Target, the protein component of ribonuclease P from a Peptococcaceae bacterium: MGCFNILKKRRDFRKTYAGGKVVADGHLVIYYKANNLGISRFGFSVSKKVGCAVKRNKVRRILKEICRKNQEKFLNGRDYVIVSRPGIVGKSYQKVSEILLSNLRRLG

Starting binder, a nanobody numbered sequentially along its chain: QVQLVESGGRLVQTGGSLRLSCAASGDTDNILEVGWFRQAPGKEREFVAAIHWFVDFRYYADSVAGRFTISRDNAKNTVALQMNSLKPEDTAIYYCAAKLIGGGPYEYRYWGQGTQVTVSS

The predicted pose of the binder on its target:
Amino acid sequence: MGCFNILKKRRDFRKTYAGGKVVADGHLVIYYKANNLGISRFGFSVSKKVGCAVKRNKVRRILKEICRKNQEKFLNGRDYVIVSRPGIVGKSYQKVSEILLSNLRRLG
Amino acid sequence: QVQLVESGGRLVQTGGSLRLSCAASGDTDNILEVGWFRQAPGKEREFVAAIHWFVDFRYYADSVAGRFTISRDNAKNTVALQMNSLKPEDTAIYYCAAKLIGGGPYEYRYWGQGTQVTVSS
């Protein structure tokens, strides 16, 4: 089990949006930007369109765990903000994992 | 496909205020970002402001920062541009434009027909 670093500051989310790159599909939007930290950090944003707080928290926890377990598949030295879309609601952990990981092949 | 329709452009005096609106229809669930652009006579079209669809982030051209505010209403699929402290140099046709998911380069591919803003001395 490796160290898993969470993006916490609103300013760092904003920097990722402002100067970063994006990959997206019908389920997720992934903003990412190089940092100068030598590590990758992960932030999570769940759209209000996903549903109530309970549903949003479940989606956030699933995405967080997928990222934690698959850190080696991400580009190193990046801040990531993973945004869920309504189409993710009701999908199993395995299906969400397939969706997220398939998007990683398009990182540049 | 997304269709964009701007409204609210008119003649205003220097120092005045104006609110533009952009209504999106069609494939609105796939919008990533909506921006406002403007083109004055004899000049190249220039960026004014943009707002992200899925996160609370917006950004502005230096020439309008502090004077203009972009906002969105996702339930109504609209984007607004509040323009304060208007100057004659803000005179232009203002265009609403969108970036969508599933494309190649993340560029503004869908454009409205524009709304004229004229700021008199």

The site spans a target helix bearing R14, Y17 and A18, and strands bearing V22, A24, V29, Y31 and V83, with R85 on an adjoining loop. The binder starts with CDR2 across the helix and strands, CDR3 near V22 and A24, and CDR1 beside R85. All structures and binding outcomes here are computed, not measured.

The first candidate is F54L/I101L. Binder F54 rests on target V29 and R85, and I101 on target A24, D25 and R85. Against the starting design, the pair lowers predicted affinity. No reliable binding geometry emerges; leucine may be a poor substitute for the flat ring, the β-branched side chain, or both.

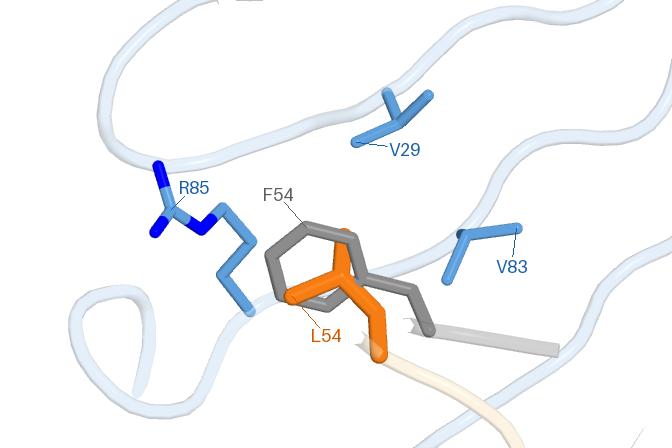
F54L beside target V29, V83 and R85, with the old side chain gray, the new one orange and target residues blue. Here and below, any dashes link polar atoms that lie close in one sampled model; some don't hold up in repeat predictions, and the text doesn't count them.

N30D/F54M/I101V changes the same two positions and N30, which grazes target R85. It places below the starting design in predicted binding. Its position on the target is uncertain, leaving no evidence that the new carboxylate pairs with the arginine.

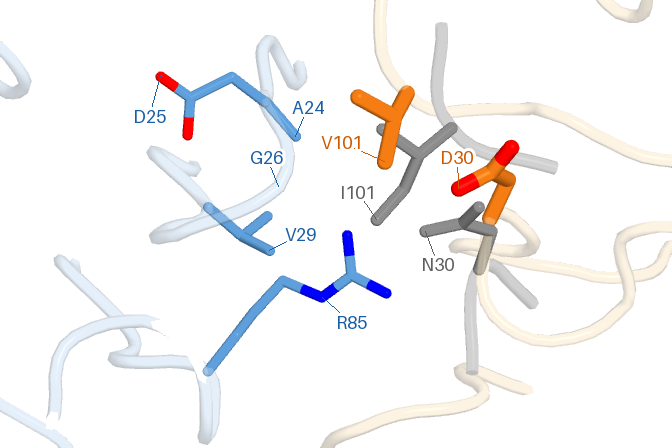
I101V and N30D near target A24, D25, V29 and R85.

K99R/Y106G alters CDR3, where K99 has no steady partner and Y106 lies on target V22, hydrogen-bonding to its backbone. The pair appears strongly beneficial to predicted binding and becomes the current lead. R99 only brushes target G20, G106 makes no lasting contact, and binder H52 leaves target Y17. These contacts do not explain the gain, though glycine may let the loop settle more comfortably.

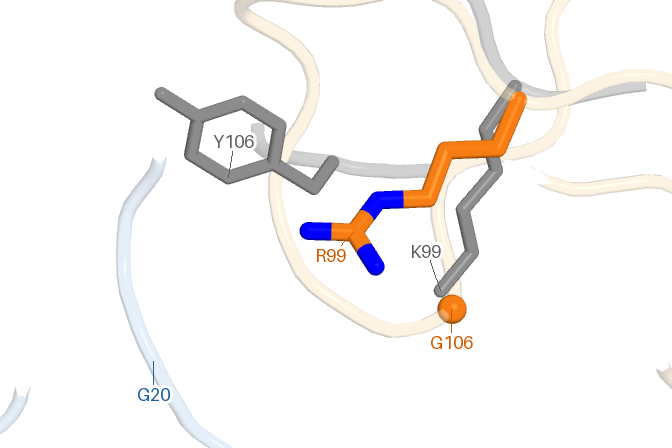
Y106G and K99R near target G20, with the two binders superposed.

In V55L/F57M/P105I, V55 starts against target Y17, Y31 and V83, F57 against R14, Y17 and A18, and P105 at the edge of G19 and G20. This variant is predicted to bind far worse than the current lead. It cannot be placed reliably, perhaps because two close-fitting CDR2 side chains change shape at once.

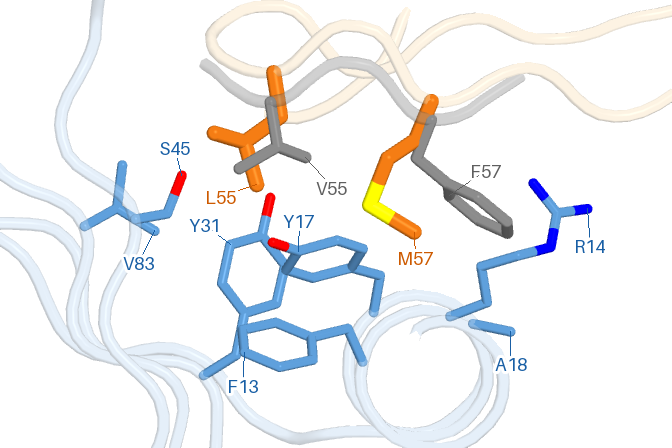
V55L and F57M overlaid on the earlier pose, near target R14, Y17, Y31 and V83.

F54A/G102L removes the ring from target V29 and R85 and enlarges a glycine that skims target V22. Adding these mutations should make binding much weaker. The model finds no convincing arrangement. Alanine probably leaves a gap, and leucine may crowd the loop.

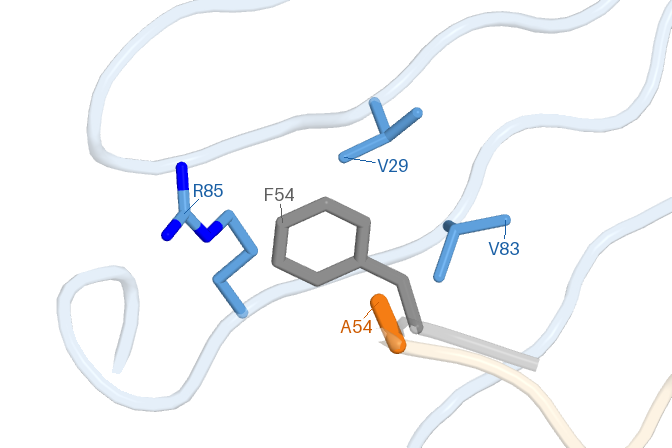
F54A overlaid on the earlier pose, near target V29, V83 and R85.

D29Y/V55I replaces an aspartate now only grazing target R85 and the valine set among target Y17, Y31 and V83. With the current lead as baseline, it lowers predicted affinity. Y29 finds no steady partner, I55 keeps all three neighbors, and binder R99 gains a hydrogen bond to the target G20 backbone. The contacts offer no clear cause, although the extra methyl group may fit poorly.

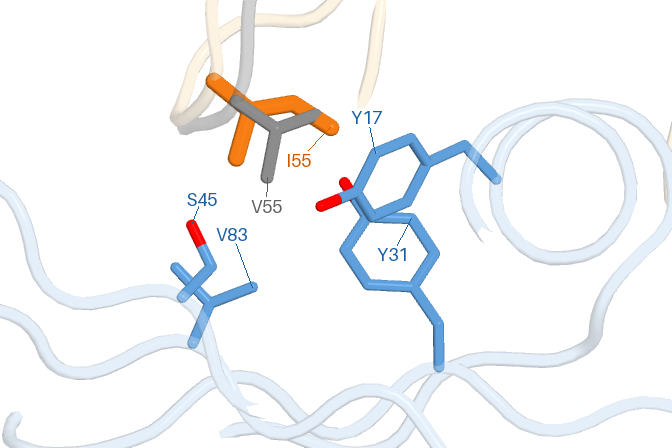
V55I among target Y17, Y31, S45 and V83.

D29W/R58L changes two residues in glancing contact with target R85 and R14, respectively. The prediction puts it about level with the current lead, which is retained. Both replacements stay peripheral, and binder H52 regains target Y17. Neither original charge seems essential in this pose.

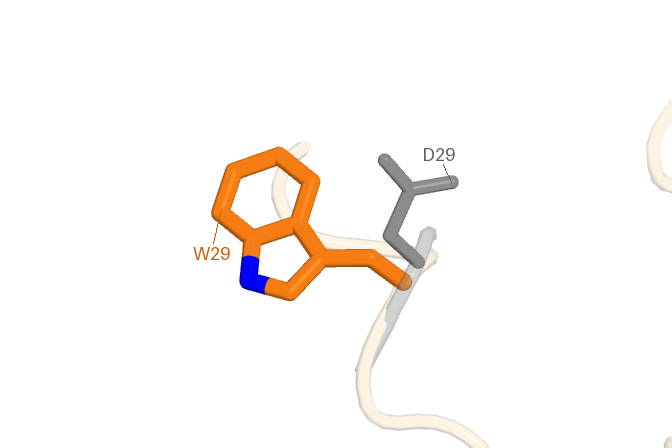
D29W, with no target residue close enough to be drawn.

H52F/G102M replaces the histidine that both touches and hydrogen-bonds to target Y31, along with the glycine near target V22. The pair appears highly detrimental to predicted binding, and no dependable pose results. Phenylalanine cannot supply that hydrogen bond, but the long side chain at 102 could also be responsible.

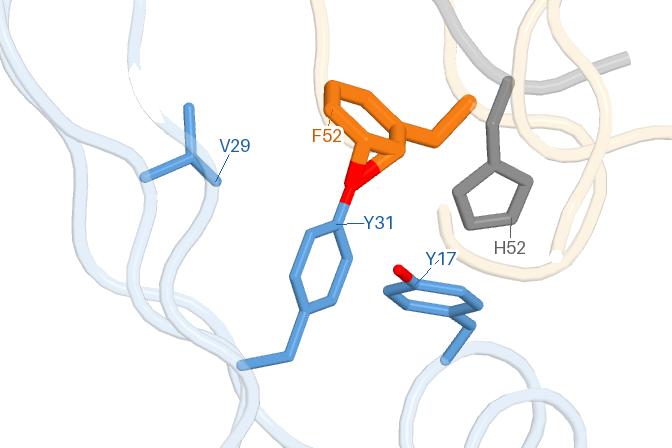
H52F near target Y17, V29 and Y31.

L32F/I101Y puts rings where L32 meets target V22 and Y31 and I101 meets target A24. This variant is expected to bind worse. F32 keeps its partners, Y101 extends to target V29 and R85, and binder N74 reaches target K49. However, binder F54 loses target V29, suggesting that the added bulk competes with existing packing.

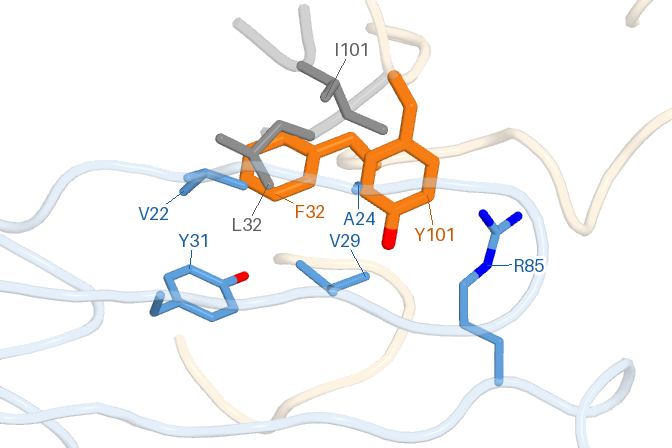
I101Y and L32F near target V22, A24, V29, Y31 and R85.

F54H/P105V changes the ring on target V29 and R85 and the proline skirting target G19 and G20. The mutations should make binding weaker. H54 retains only V29, and V105 just reaches G20. A smaller, more polar ring probably covers this surface less well, and losing proline may loosen CDR3.

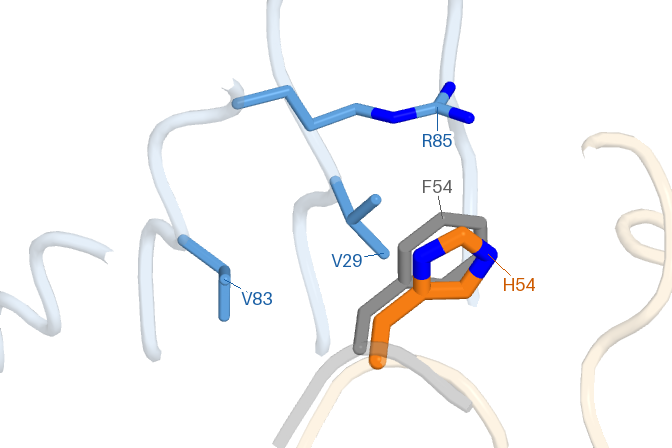
F54H beside target V29, V83 and R85.

L32F/F54L combines mutations at the contacts with target V22 and Y31 and with target V29 and R85. Predicted affinity falls far below that of the current lead. F32 keeps its neighbors, but L54 loses R85 and the binder shifts. Although R99 bonds to the target G20 backbone, V55, F57 and I101 come away from target Y17, A18 and A24, respectively. Changing two shapes apparently unsettles packing across the site.

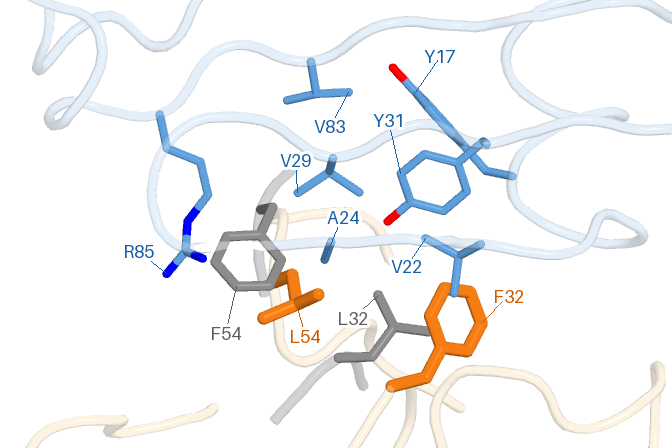
F54L and L32F near target V22, V29, Y31 and R85.

L32W/P105K again alters the leucine on target V22 and Y31, together with the proline near target G19 and G20. It places below the current lead in modelled binding. W32 loses Y31 and K105 has no steady partner, though binder H52 recovers target Y17. Tryptophan may be too large, and lysine is an unlikely match for this basic target.

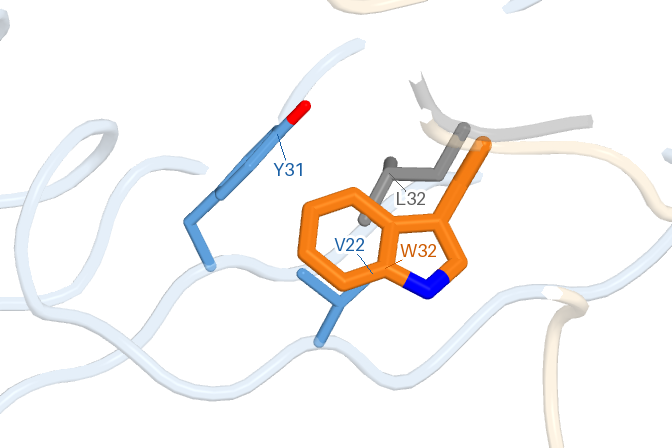
L32W beside target V22 and Y31.

H52N/F54L/R58T reworks CDR2 where it meets target Y31, V29 and R85 and grazes R14. The set appears very detrimental to predicted binding. N52 preserves the hydrogen bond to Y31 without the packing. The binder shifts, with L54 trading R85 for target V83 and S47, and T58 bonding to target R10. Binder V55 loses target Y17 and Y31, and F57 loses A18. The new polar contacts seemingly cannot repay the lost nonpolar ones.

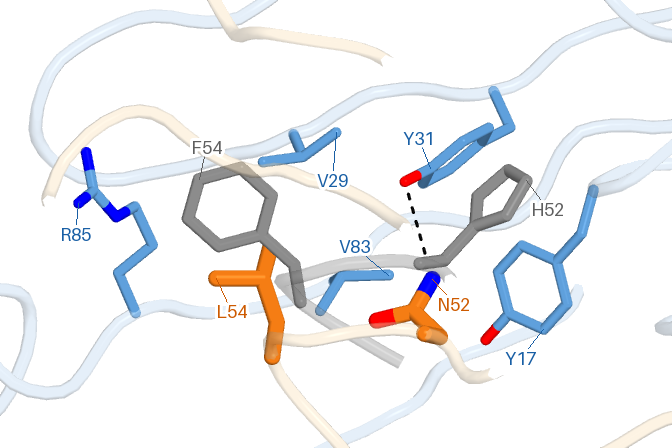
F54L and H52N near target Y17, V29, Y31, V83 and R85.

R58P/R99Q removes two arginines lightly touching target R14 and G20. This variant is predicted to bind far worse. P58 makes no stable contact and Q99 only brushes target V22. In the shifted pose, binder L32 and H52 lose their packing and hydrogen bond, respectively, with target Y31, and engage A24 and Y17. Since position 58 tolerated leucine, proline's backbone restriction or the loss of R99 is the likelier cause.

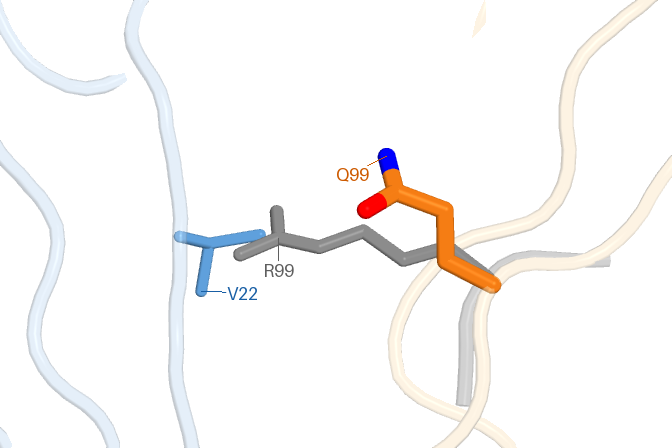
R99Q near target V22, with the two binders superposed.

L32V/I101P changes the leucine on target V22 and Y31 and the isoleucine on target A24. These mutations should make binding much tighter, and the candidate becomes the current lead. V32 keeps both partners, while P101 covers V22 as well as A24. Binder N30 now hydrogen-bonds to target R85, R99 bonds to the G20 backbone, and H52 rests on Y17. Compact side chains and a stiffer CDR3 plausibly allow a closer approach.

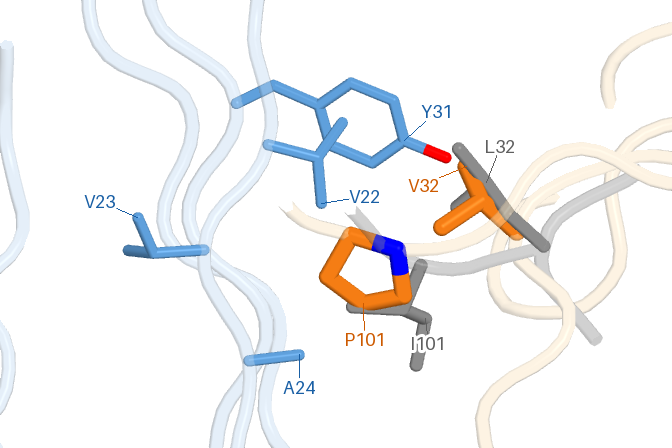
L32V and I101P against target V22, V23, A24 and Y31.

In E33F/G102T/R109A, neither E33 nor R109 has a steady partner, while G102 now shares a backbone hydrogen bond with target V22. The combination raises predicted affinity and becomes the current lead. F33 packs on target Y17 and Y31, whereas T102 and A109 make no lasting contact. The binder shifts: V32 moves to target V29, F54 adds V83, V55 adds S47, and N30 releases R85. Covering two tyrosines with a ring is the most plausible benefit, although no variant isolates it.

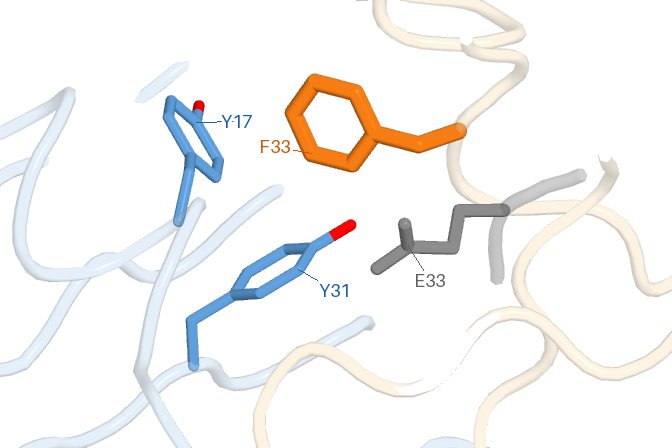
E33F against target Y17 and Y31.

P101Y/P105Y replaces the prolines resting on target V22 and A24 and on target K21. The prediction places it below the current lead. The tyrosines touch the same residues and gain no others, so the cost may lie in lost loop rigidity.

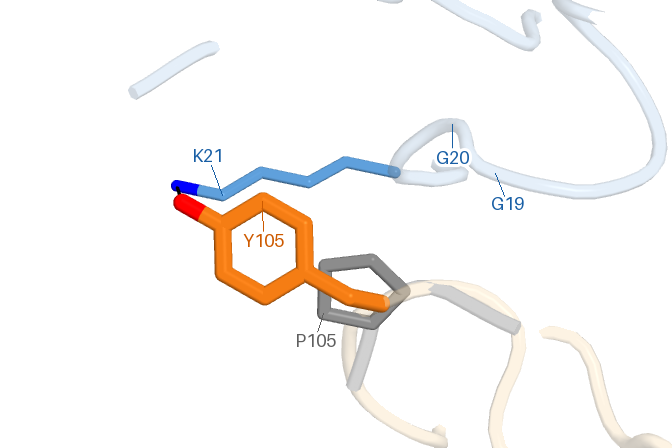
P105Y near target G19, G20 and K21.

V32I/Y59K/G106N changes the valine on target V29, the tyrosine on target R14 and A18, and a glycine skimming target A18 and G20. It appears strongly detrimental to predicted binding, with no trustworthy pose. Lysine beside R14 could be repulsive, and the other two mutations add bulk where space may be limited.

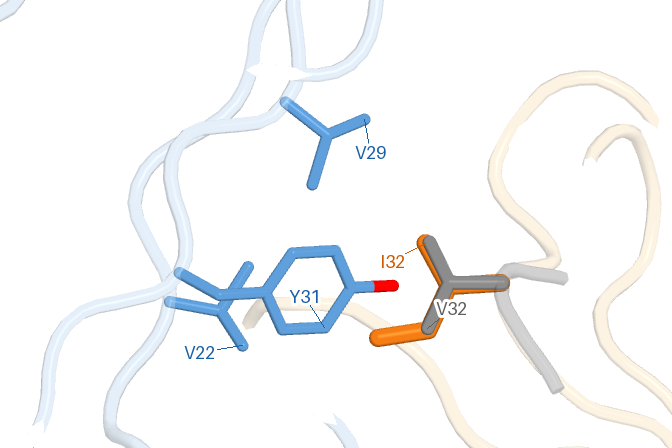
V32I near target V22, V29 and Y31.

The best design carries K99R/Y106G, L32V/I101P and E33F/G102T/R109A. It has a confidently modelled interface and is predicted to bind far better than the starting nanobody.

Its sequence: QVQLVESGGRLVQTGGSLRLSCAASGDTDNIVFVGWFRQAPGKEREFVAAIHWFVDFRYYADSVAGRFTISRDNAKNTVALQMNSLKPEDTAIYYCAARLPTGGPGEYAYWGQGTQVTVSS

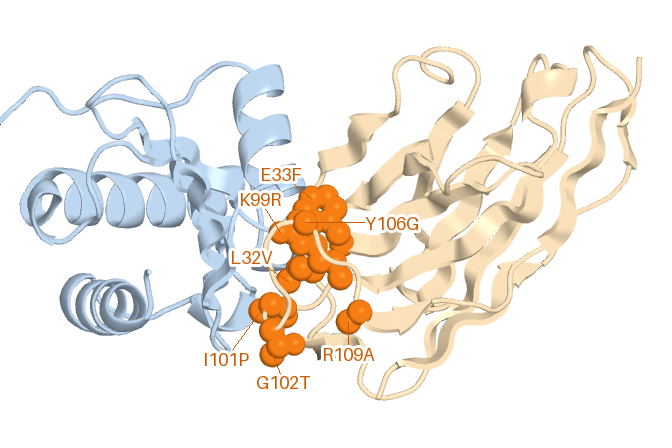
The final complex, with the target pale blue, the binder pale orange and side chains that differ from the start as orange spheres.

The predictions favor a binder that covers this site with well-placed rings and compact nonpolar side chains. Binder F33 and H52 meet target Y17 and Y31, with H52 also hydrogen-bonding to Y31. F54 spans target V29, V83 and R85, while F57 and Y59 lie along the helix around R14. Valines suit binder positions 32 and 55, prolines suit 101 and 105, and glycine seems to suit 106. Polar recognition relies largely on backbone groups, as where binder R99 reaches the main chain of target Y17 and G20.

The predictions disfavor replacing F54 or H52, enlarging positions 32 and 55, and placing tyrosine at 101 or lysine at 59 or 105. Leucine and methionine at 102 also accompany predicted losses, though threonine is accommodated. Because every candidate combines mutations, these preferences for individual positions remain inferences.